The binder covered a largely helical surface of a Weissella transcriptional activator of the Rgg/GadR/MutR family, where aromatic and aliphatic side chains lay among basic and acidic ones. All structures and binding outcomes described here were computed, and none was tested experimentally.

Target sequence: MSLIDRDRINAIRQANDIPVRELANIGISRNRYYRYLNDENDLPAEGFISLMSHLLLTGNEVNTELVNALDTVEGLINALQEADKSHDASKIKDISRRGYHLFRNTMARGYLRVASLADVLHAQIIPNEHSQIAKKILIDSFEAVAIWREMDVALLAPVITDLPIQKAADYLTVIWAKKWSHHTMEIVNTMSAQFLVMLLNEPSRPQEIFEEVAAWMIEQPRDAMGFAWWSNLVEQLVNQNWDAAHEAVMMAKQLQMQNMFEYGDTLATVWQKKI

Starting sequence of the 94-residue minibinder: KRRSRREIEEDEELLDEIYKYLEKIARSGKNSKDVIEKLEELKKKVKKRIEDREKDESDDDSDDEEEEDIYFMLLAAPELLENQIKKAKKKLKK

Modelled complex:
């Protein structure tokens, strides 16, 4: 079964009034195109990219319009984040099983990493003695990362507080030194907030690490509302402006920015209590 | 059936053996040729067990979700054991 919805490609071409003969301009003959639609051949990678460019499809639209999201590592991670937020143990387990099926069928380690993360998160709700294997696989995978990519950050965030403090700090140092998409930067902010909460609860708080992470959050570019909001919140907390900090948290709630509210409220509450 | 239940128990026993050994070497901090040899032995056991289970997949039974979960842990265990072997070898050279 083809990963790509080829009937959908044809529907998009038709909706844009693009005749099949026009695809010859990008190296796709009429006969090759129809054989492709009938699953009789495949397009080379460059031919597929040219077709998507001709149809003005972005990479995100390919993933959402032409591919079942639950067959991709990114889609599984997104589904897992939503299931974890709602504490839906059954859905988390379903994602784990789907990841293992895809790993068995492809041997692509990205699916193993997602399945392992799902097992770790599931065990936080319904303890399972075998989840320690998954946890070791997941943690070992971060040690092998030479160049951090957006999905590495997404896989790290739910387990950042499970790492030894210095190791987590070293990863955050590399992560904050890079530029990310807006979506990933939201993850970086919430992950950093969770890490600060953990440090505030440590009996012998590693003060240098704490101050460093707080400084990164304050000094981040404020070129989006969410980033400005995080920067302002942490700045108010450092300055012990408690009323201003809690007002910012309540504004996030009123604007229905649920993640900012939940993580920000926890951070502000714990910070005020422990300082 | 009865054979399937016995296979599940054998899979769980092998996973327990791996888990307990990894806990043992983590707690003790020991790193020696004996540790590497045991990890290689466990890896071979797991790979053989997976191979045996793959031969039995021709049955058209609807899979029990718990049985499948245990099998997926076996499928993942070679990666875990290989990572531990690499770490043990690196430390032994020091």
């Amino acid at each position: 079964m083809s990963l790509i919805d080829r009937d959908r490609i044809n529907a998009i071409r038709q909706a844009n009034d693009i005749p099949v003969r026009e695809l010859a301009n990008i190296g796709i003959s009429r006969n090759r195109y129809y054989r492709y639609l009938n699953d009789e051949n495949d397009l080379p990678a460059e031919g597929f990219i040219s077709l998507m460019s001709h149809l003005l499809l972005t990479g995100n639209e390919v993933n959402t319009e032409l591919v079942n999201a639950l067959d991709t590592v990114e889609g599984l991670i997104n589904a897992l984040q939503e299931a974890d937020k709602s504490h839906d143990a059954s859905k988390i387990k379903d994602i784990s099983r789907r990841g293992y099926h895809l790993f068995r069928n492809t041997m692509a380690r990205g699916y193993l990493r997602v399945a392992s993360l799902a097992d770790v998160l599931h065990a936080q709700i319904i303890p399972n003695e075998h989840s320690q294997i998954a946890k070791k696989i997941l943690i070992d995978s971060f040690e092998a990362v030479a160049i951090w990519r957006e999905m590495d950050v997404a896989l790290l965030a739910p387990v950042i507080t499970d790492l030894p403090i210095q190791k987590a700090a070293d990863y955050l140092t590399v992560i904050w030194a890079k530029k990310w998409s807006h979506h990933t930067m939201e993850i970086v902010n919430t992950m950093s907030a969770q890490f600060l909460v953990m440090l505030l609860n440590e009996p012998s708080r590693p003060q240098e690490i704490f101050e460093e992470v707080a400084a990164w959050m304050i000094e981040q570019p404020r070129d989006a509302m969410g980033f400005a909001w995080w920067s302002n919140l942490v700045e108010q907390l450092v300055n012990q402006n408690w009323d201003a900090a809690h007002e910012a948290v309540m504004m996030a709630k009123q604007l229905q920015m649920q993640n900012m509210f939940e993580y920000g409220d926890t951070l502000a509450t714990v910070w005020q209590k422990k300082i | 059936k009865r054979r399937s239940r016995r296979e599940i128990e054998e899979d769980e026993e092998l996973l327990d053996e791996i888990y307990k050994y990894l806990e043992k070497i983590a707690r003790s901090g020991k790193n020696s040729k004996d540790v590497i040899e045991k990890l290689e032995e466990l890896k071979k056991k797991v790979k053989k067990r997976i191979e045996d289970r793959e031969k039995d997949e021709s049955d058209d039974d609807s899979d029990d979700e718990e049985e499948e979960d245990i099998y997926f842990m076996l499928l993942a265990a070679p990666e875990l054991l290989e990572n531990q072997i690499k770490k043990a070898k690196k430390k032994l050279k020091k």

Helix 3 of the binder made most of the initial contacts, running from the target's R97, past Y100 and I133, to D140 and E143. Helix 1 lay beside target E129 and Q132. All mutations were in the binder, and each round was compared with the parent sequence, the best design up to that point.

## Round 1: E68W and E79D

Together, E68W and E79D were predicted to diminish binding sharply, and the parent sequence was kept. In helix 3, E68 had hydrogen-bonded to target H101, while E79 had rested against target R109 and L112 and formed a salt bridge with R109. The variant could not be placed reliably on the target. Tryptophan's bulk or aspartate's shorter reach may have been responsible.

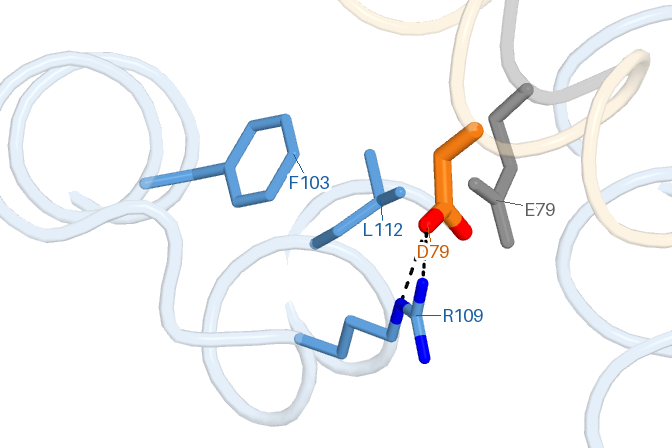
E79D near target F103, R109 and L112, with the old side chain in gray, the new one in orange and target residues in blue. In every panel, a dashed line is a polar contact in that particular model; the discussion ignores those that don't recur across predictions.

## Round 2: K87R

K87R left predicted affinity essentially unchanged and was not adopted. Arginine, like lysine, formed salt bridges from helix 3 to target D140 and E143, suggesting that either long, positive side chain suited this acidic patch.

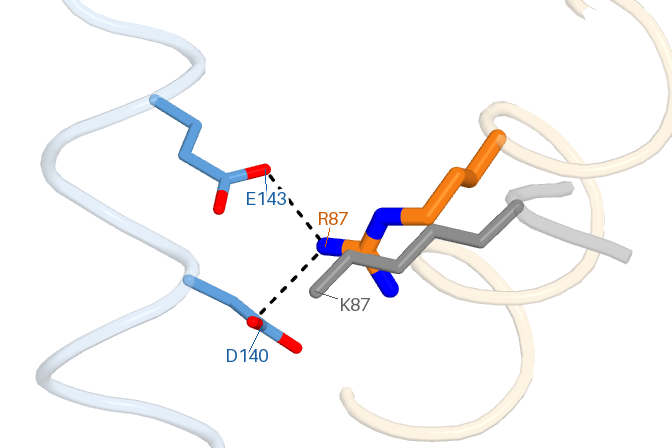
K87R beside target D140 and E143.

## Round 3: M73L

With M73L, computed binding held steady, so methionine was retained. It had packed from helix 3 against target Y100, H130 and I133, whereas leucine met H130 and A134. Elsewhere, binder I70 reached target H130 and binder L80 reached D140, while binder L75 lost F103. These gains and losses apparently balanced.

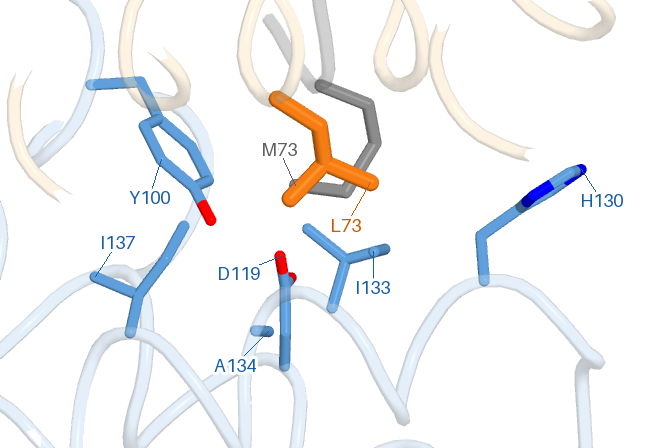
M73L among target Y100, H130, I133, A134 and I137.

## Round 4: D16G and A76V

Predicted affinity fell with D16G and A76V, and both were discarded. D16 in helix 1 had sat near the like-charged target E129, and A76 in helix 3 had grazed target Y100, L112 and I137. No dependable model of the complex emerged. Glycine may have loosened helix 1, or branched valine may have crowded a space that fitted alanine.

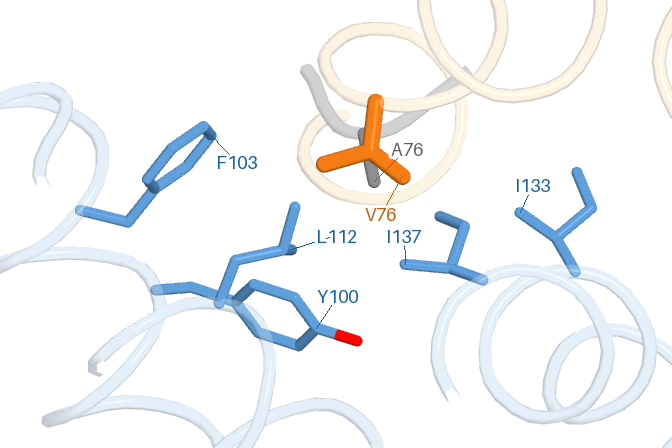
A76V facing target Y100, L112 and I137.

## Round 5: E23S, L75T and N83S

The combination of E23S, L75T and N83S sent computed binding far down and was dropped. E23 in helix 1 had made no lasting target contact. In helix 3, L75 had packed against target F103 and R104, and N83 against D140. The variant's position on the target was uncertain. Smaller, polar threonine plausibly weakened the packing at 75, although the serines could also have contributed.

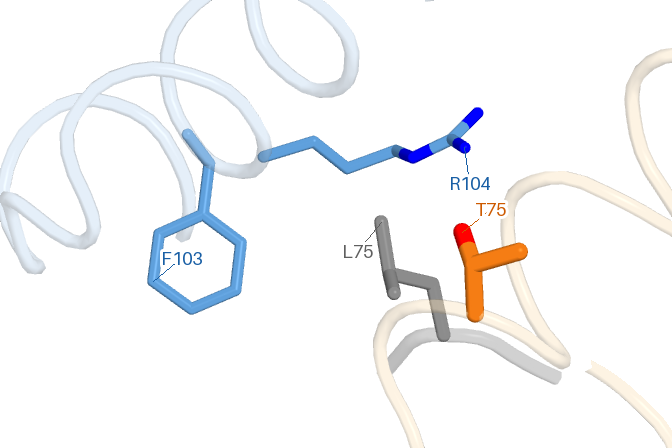
L75T next to target F103 and R104.

## Round 6: D69E, Y71W and K87H

A steep fall in predicted affinity followed D69E, Y71W and K87H, so the parent sequence stood. These helix 3 positions had supplied a salt bridge to target R97, packing against R104, and salt bridges to D140 and E143, respectively. No binding arrangement was predicted with confidence. Histidine, being short and mostly neutral, would be expected to pair poorly with acids, but its effect could not be separated from the others.

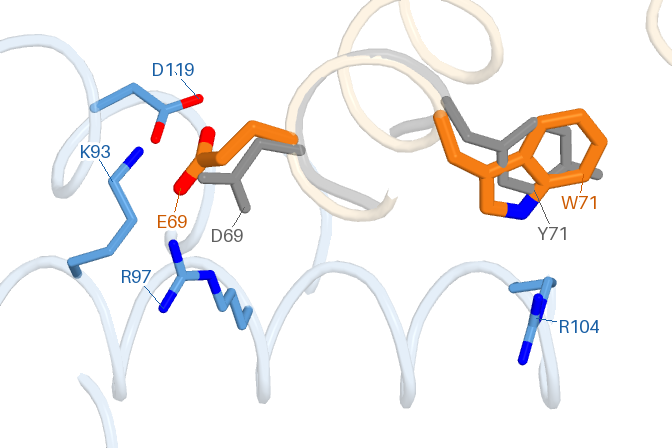
D69E and Y71W, with the variant laid onto the earlier design's pose, near target K93, R97, R104 and D119.

## Round 7: F72R

F72R alone was predicted to diminish binding greatly and was rejected. The phenylalanine, in helix 3, had nestled against target R97, Y100 and H101, and the mutant had no convincing docked structure. Removing the ring and bringing a positive charge near R97 probably both disfavored the complex.

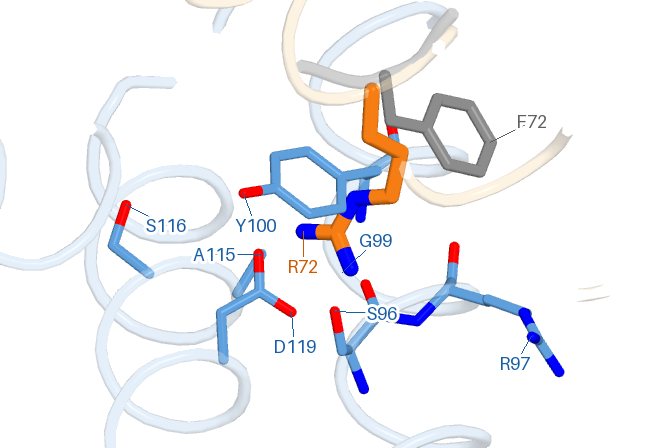
F72R, with the variant superimposed on the earlier design's pose, near target R97, Y100 and D119.

## Round 8: Y19N and A26E

Computed binding went up with Y19N and A26E, and this helix 1 variant became the parent sequence. Y19 had packed against and hydrogen-bonded to target Q132, whereas N19 rested on I133. A26 had made no persistent contact, while E26 brushed target K136. The smaller residue at 19 may have let the helix settle differently, and glutamate may have offered some attraction to K136, but neither was tested alone.

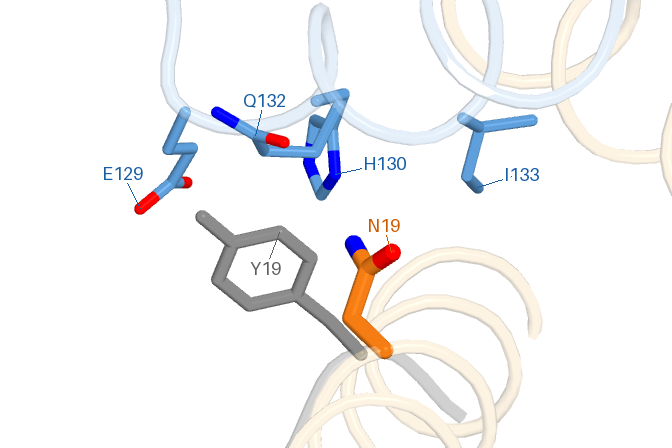
Y19N near target E129, H130, Q132 and I133.

## Round 9: D16S, K33E and F72Y

D16S, K33E and F72Y lowered predicted affinity and were not carried forward. Serine gave up the faint contact of D16 with target H130, and position 33 in helix 2 made no steady contact in either form. Y72 kept target Y100 and H101 but lost R97, against which binder D69 now packed. Binder M73 also lost target Y100. Reduced packing may have mattered, though no single mutation could be blamed.

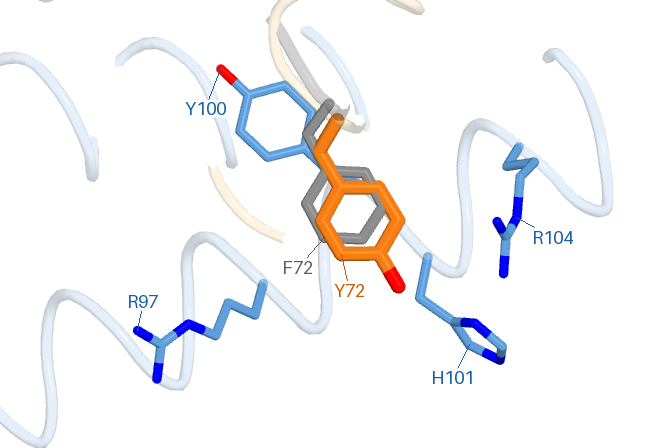
F72Y beside target R97, Y100, H101 and R104.

## Round 10: E65D, F72Y and P78A

Predicted affinity rose with E65D, F72Y and P78A, all in helix 3, and the three entered the parent sequence. D65 preserved the packing and salt bridge with target R97, and Y72 this time retained R97, Y100 and H101. Binder E12 gained target H130, binder E79 exchanged packing on R109 for F103, and binder M73 lost Y100.

Neither proline nor alanine at 78 steadily touched the target, but removing a proline could have made the helix more regular. F72Y had now appeared in both a loss and a gain, so its own contribution remained unresolved.

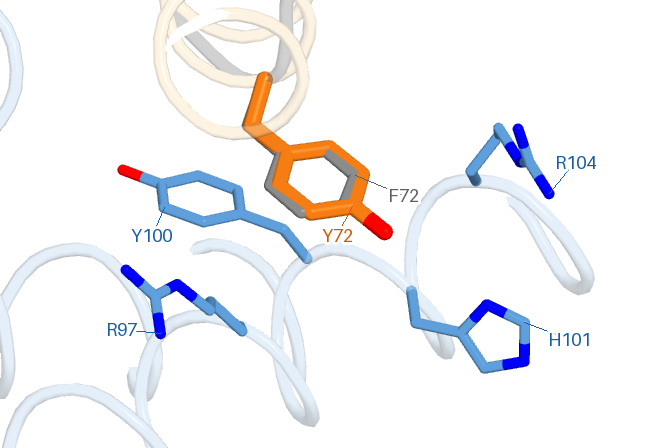
F72Y with target R97, Y100, H101 and R104.

## Round 11: L15A and Y72K

L15A with Y72K was predicted to diminish binding severely, and neither was kept. L15 in helix 1 had packed against target H130 and I133, and Y72 against R97, Y100 and H101. The variant could not be docked with confidence. As in round 7, a positive side chain had replaced the ring near R97, a likely cause, though shortening L15 may have added to the loss.

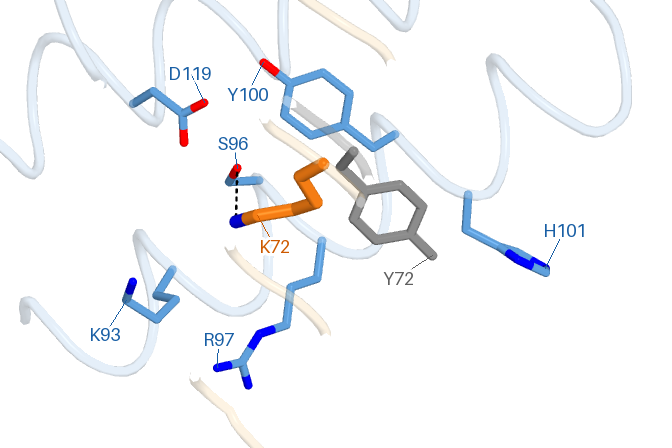
Y72K near target K93, R97, Y100 and H101.

## Round 12: D69E

On its own, D69E made computed binding go down, so aspartate stayed. D69 had formed salt bridges with target K93 and R97, but glutamate kept only the one to K93. Binder Y72 also lost R97, and binder L15 lost H130. The charge was the same, so the extra methylene seemed to spoil the fit, which may also have contributed in round 6.

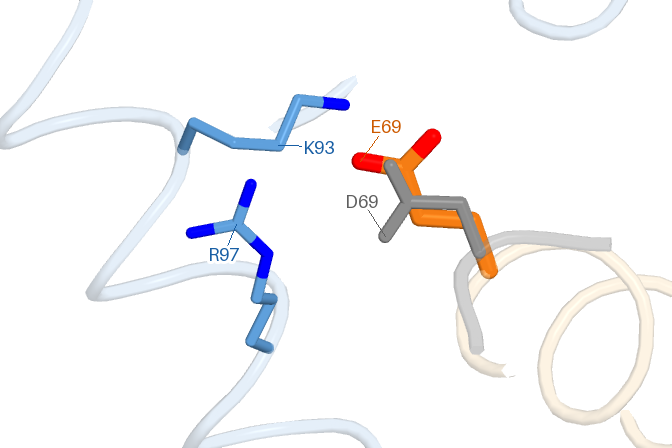
D69E beside target K93 and R97.

## Round 13: N19E

Predicted affinity was about the same after N19E, and asparagine remained. Glutamate extended the packing of this helix 1 position from target I133 to H130 and Q132, while binder E12 lost H130. That loss, or repulsion from the nearby target E129, may have offset the wider contact.

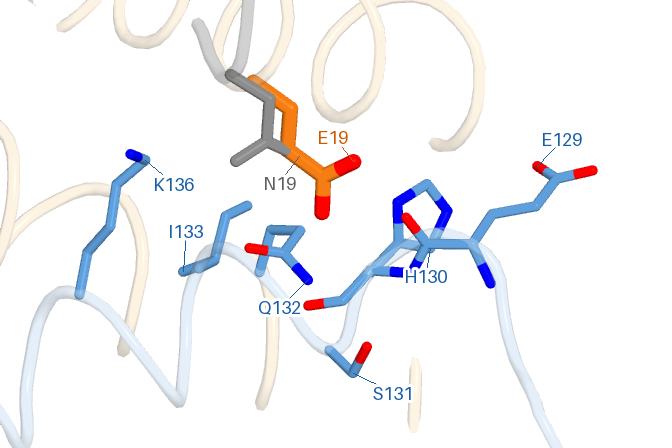
N19E among target E129, H130, Q132 and I133.

## Round 14: E68L

E68L was predicted to boost binding and joined the parent sequence. By this stage E68 only grazed target R97, and leucine did the same, so the contacts did not explain the gain. Leucine may have stabilized helix 3 or eased repulsion among its many acidic residues.

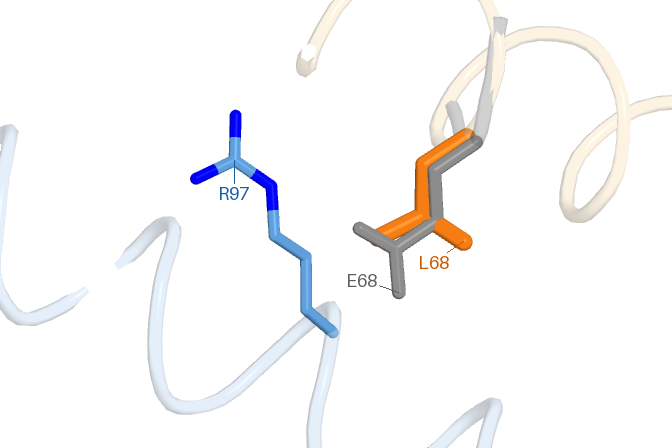
E68L near target R97.

## Round 15: Y21F, L75I and K93A

Y21F, L75I and K93A produced no appreciable change in computed binding and were not adopted. Binder positions 21 (helix 1) and 93 (helix 3) had no consistent target contact before or after. I75 kept the leucine's packing against target R104 and added F103, while binder E12 lost H130. Isoleucine thus appeared to be an acceptable hydrophobic substitute.

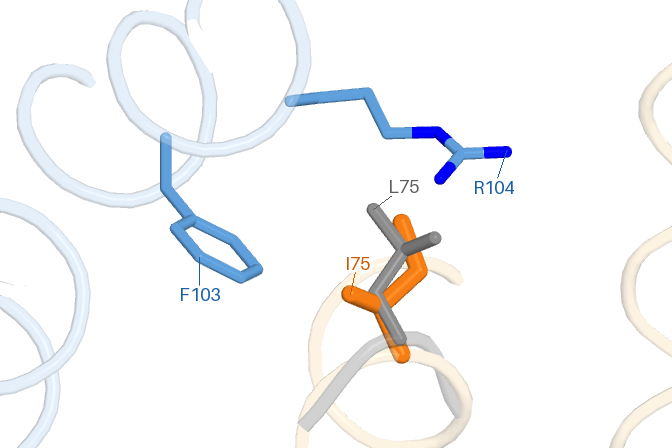
L75I next to target F103 and R104.

## The resulting design and the target's preferences

The best design came from round 14 and carried Y19N, A26E, E65D, E68L, F72Y and P78A. Its predicted binding was far better than that of the starting design, and its interface was modelled with confidence.

Final sequence: KRRSRREIEEDEELLDEINKYLEKIERSGKNSKDVIEKLEELKKKVKKRIEDREKDESDDDSDDDEELDIYYMLLAAAELLENQIKKAKKKLKK

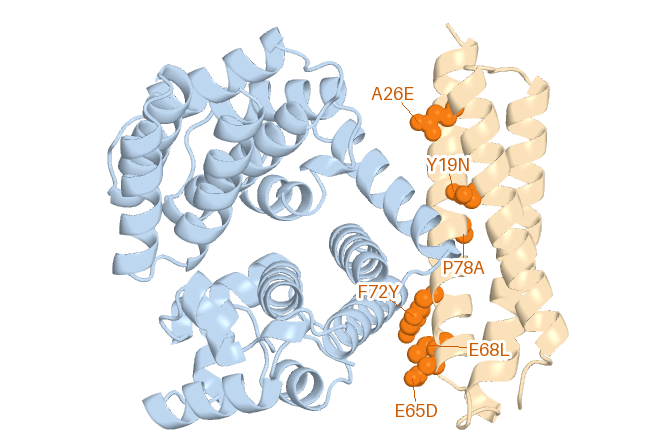
The final complex, with the target in pale blue, the binder in pale orange and side chains that differ from the start as orange spheres.

The predictions favored a binder whose helix 3 matched the charges at both ends of the site. Acidic residues at binder positions 65 and 69 faced target R97, with aspartate preferred at 69, and lysine or arginine at 87 faced target D140 and E143.

Between these ends, the models favored phenylalanine or tyrosine at 72 against target R97, Y100 and H101, methionine or leucine at 73 near H130, and leucine or isoleucine at 75 against R104. Binder Y71, A76, E79 and L80, with L15 from helix 1, extended the packing over target Y100, F103, R104, L112, I133 and I137. Leucine was preferred to glutamate at 68, on the margin of the interface.

The changes most clearly disfavored were a positive charge in place of the ring at 72 and a longer acid at 69. Shortening the side chains at 15 or 79, enlarging those at 71 or 76, or placing a polar residue at 75 or histidine at 87 also accompanied predicted losses, but only alongside other mutations.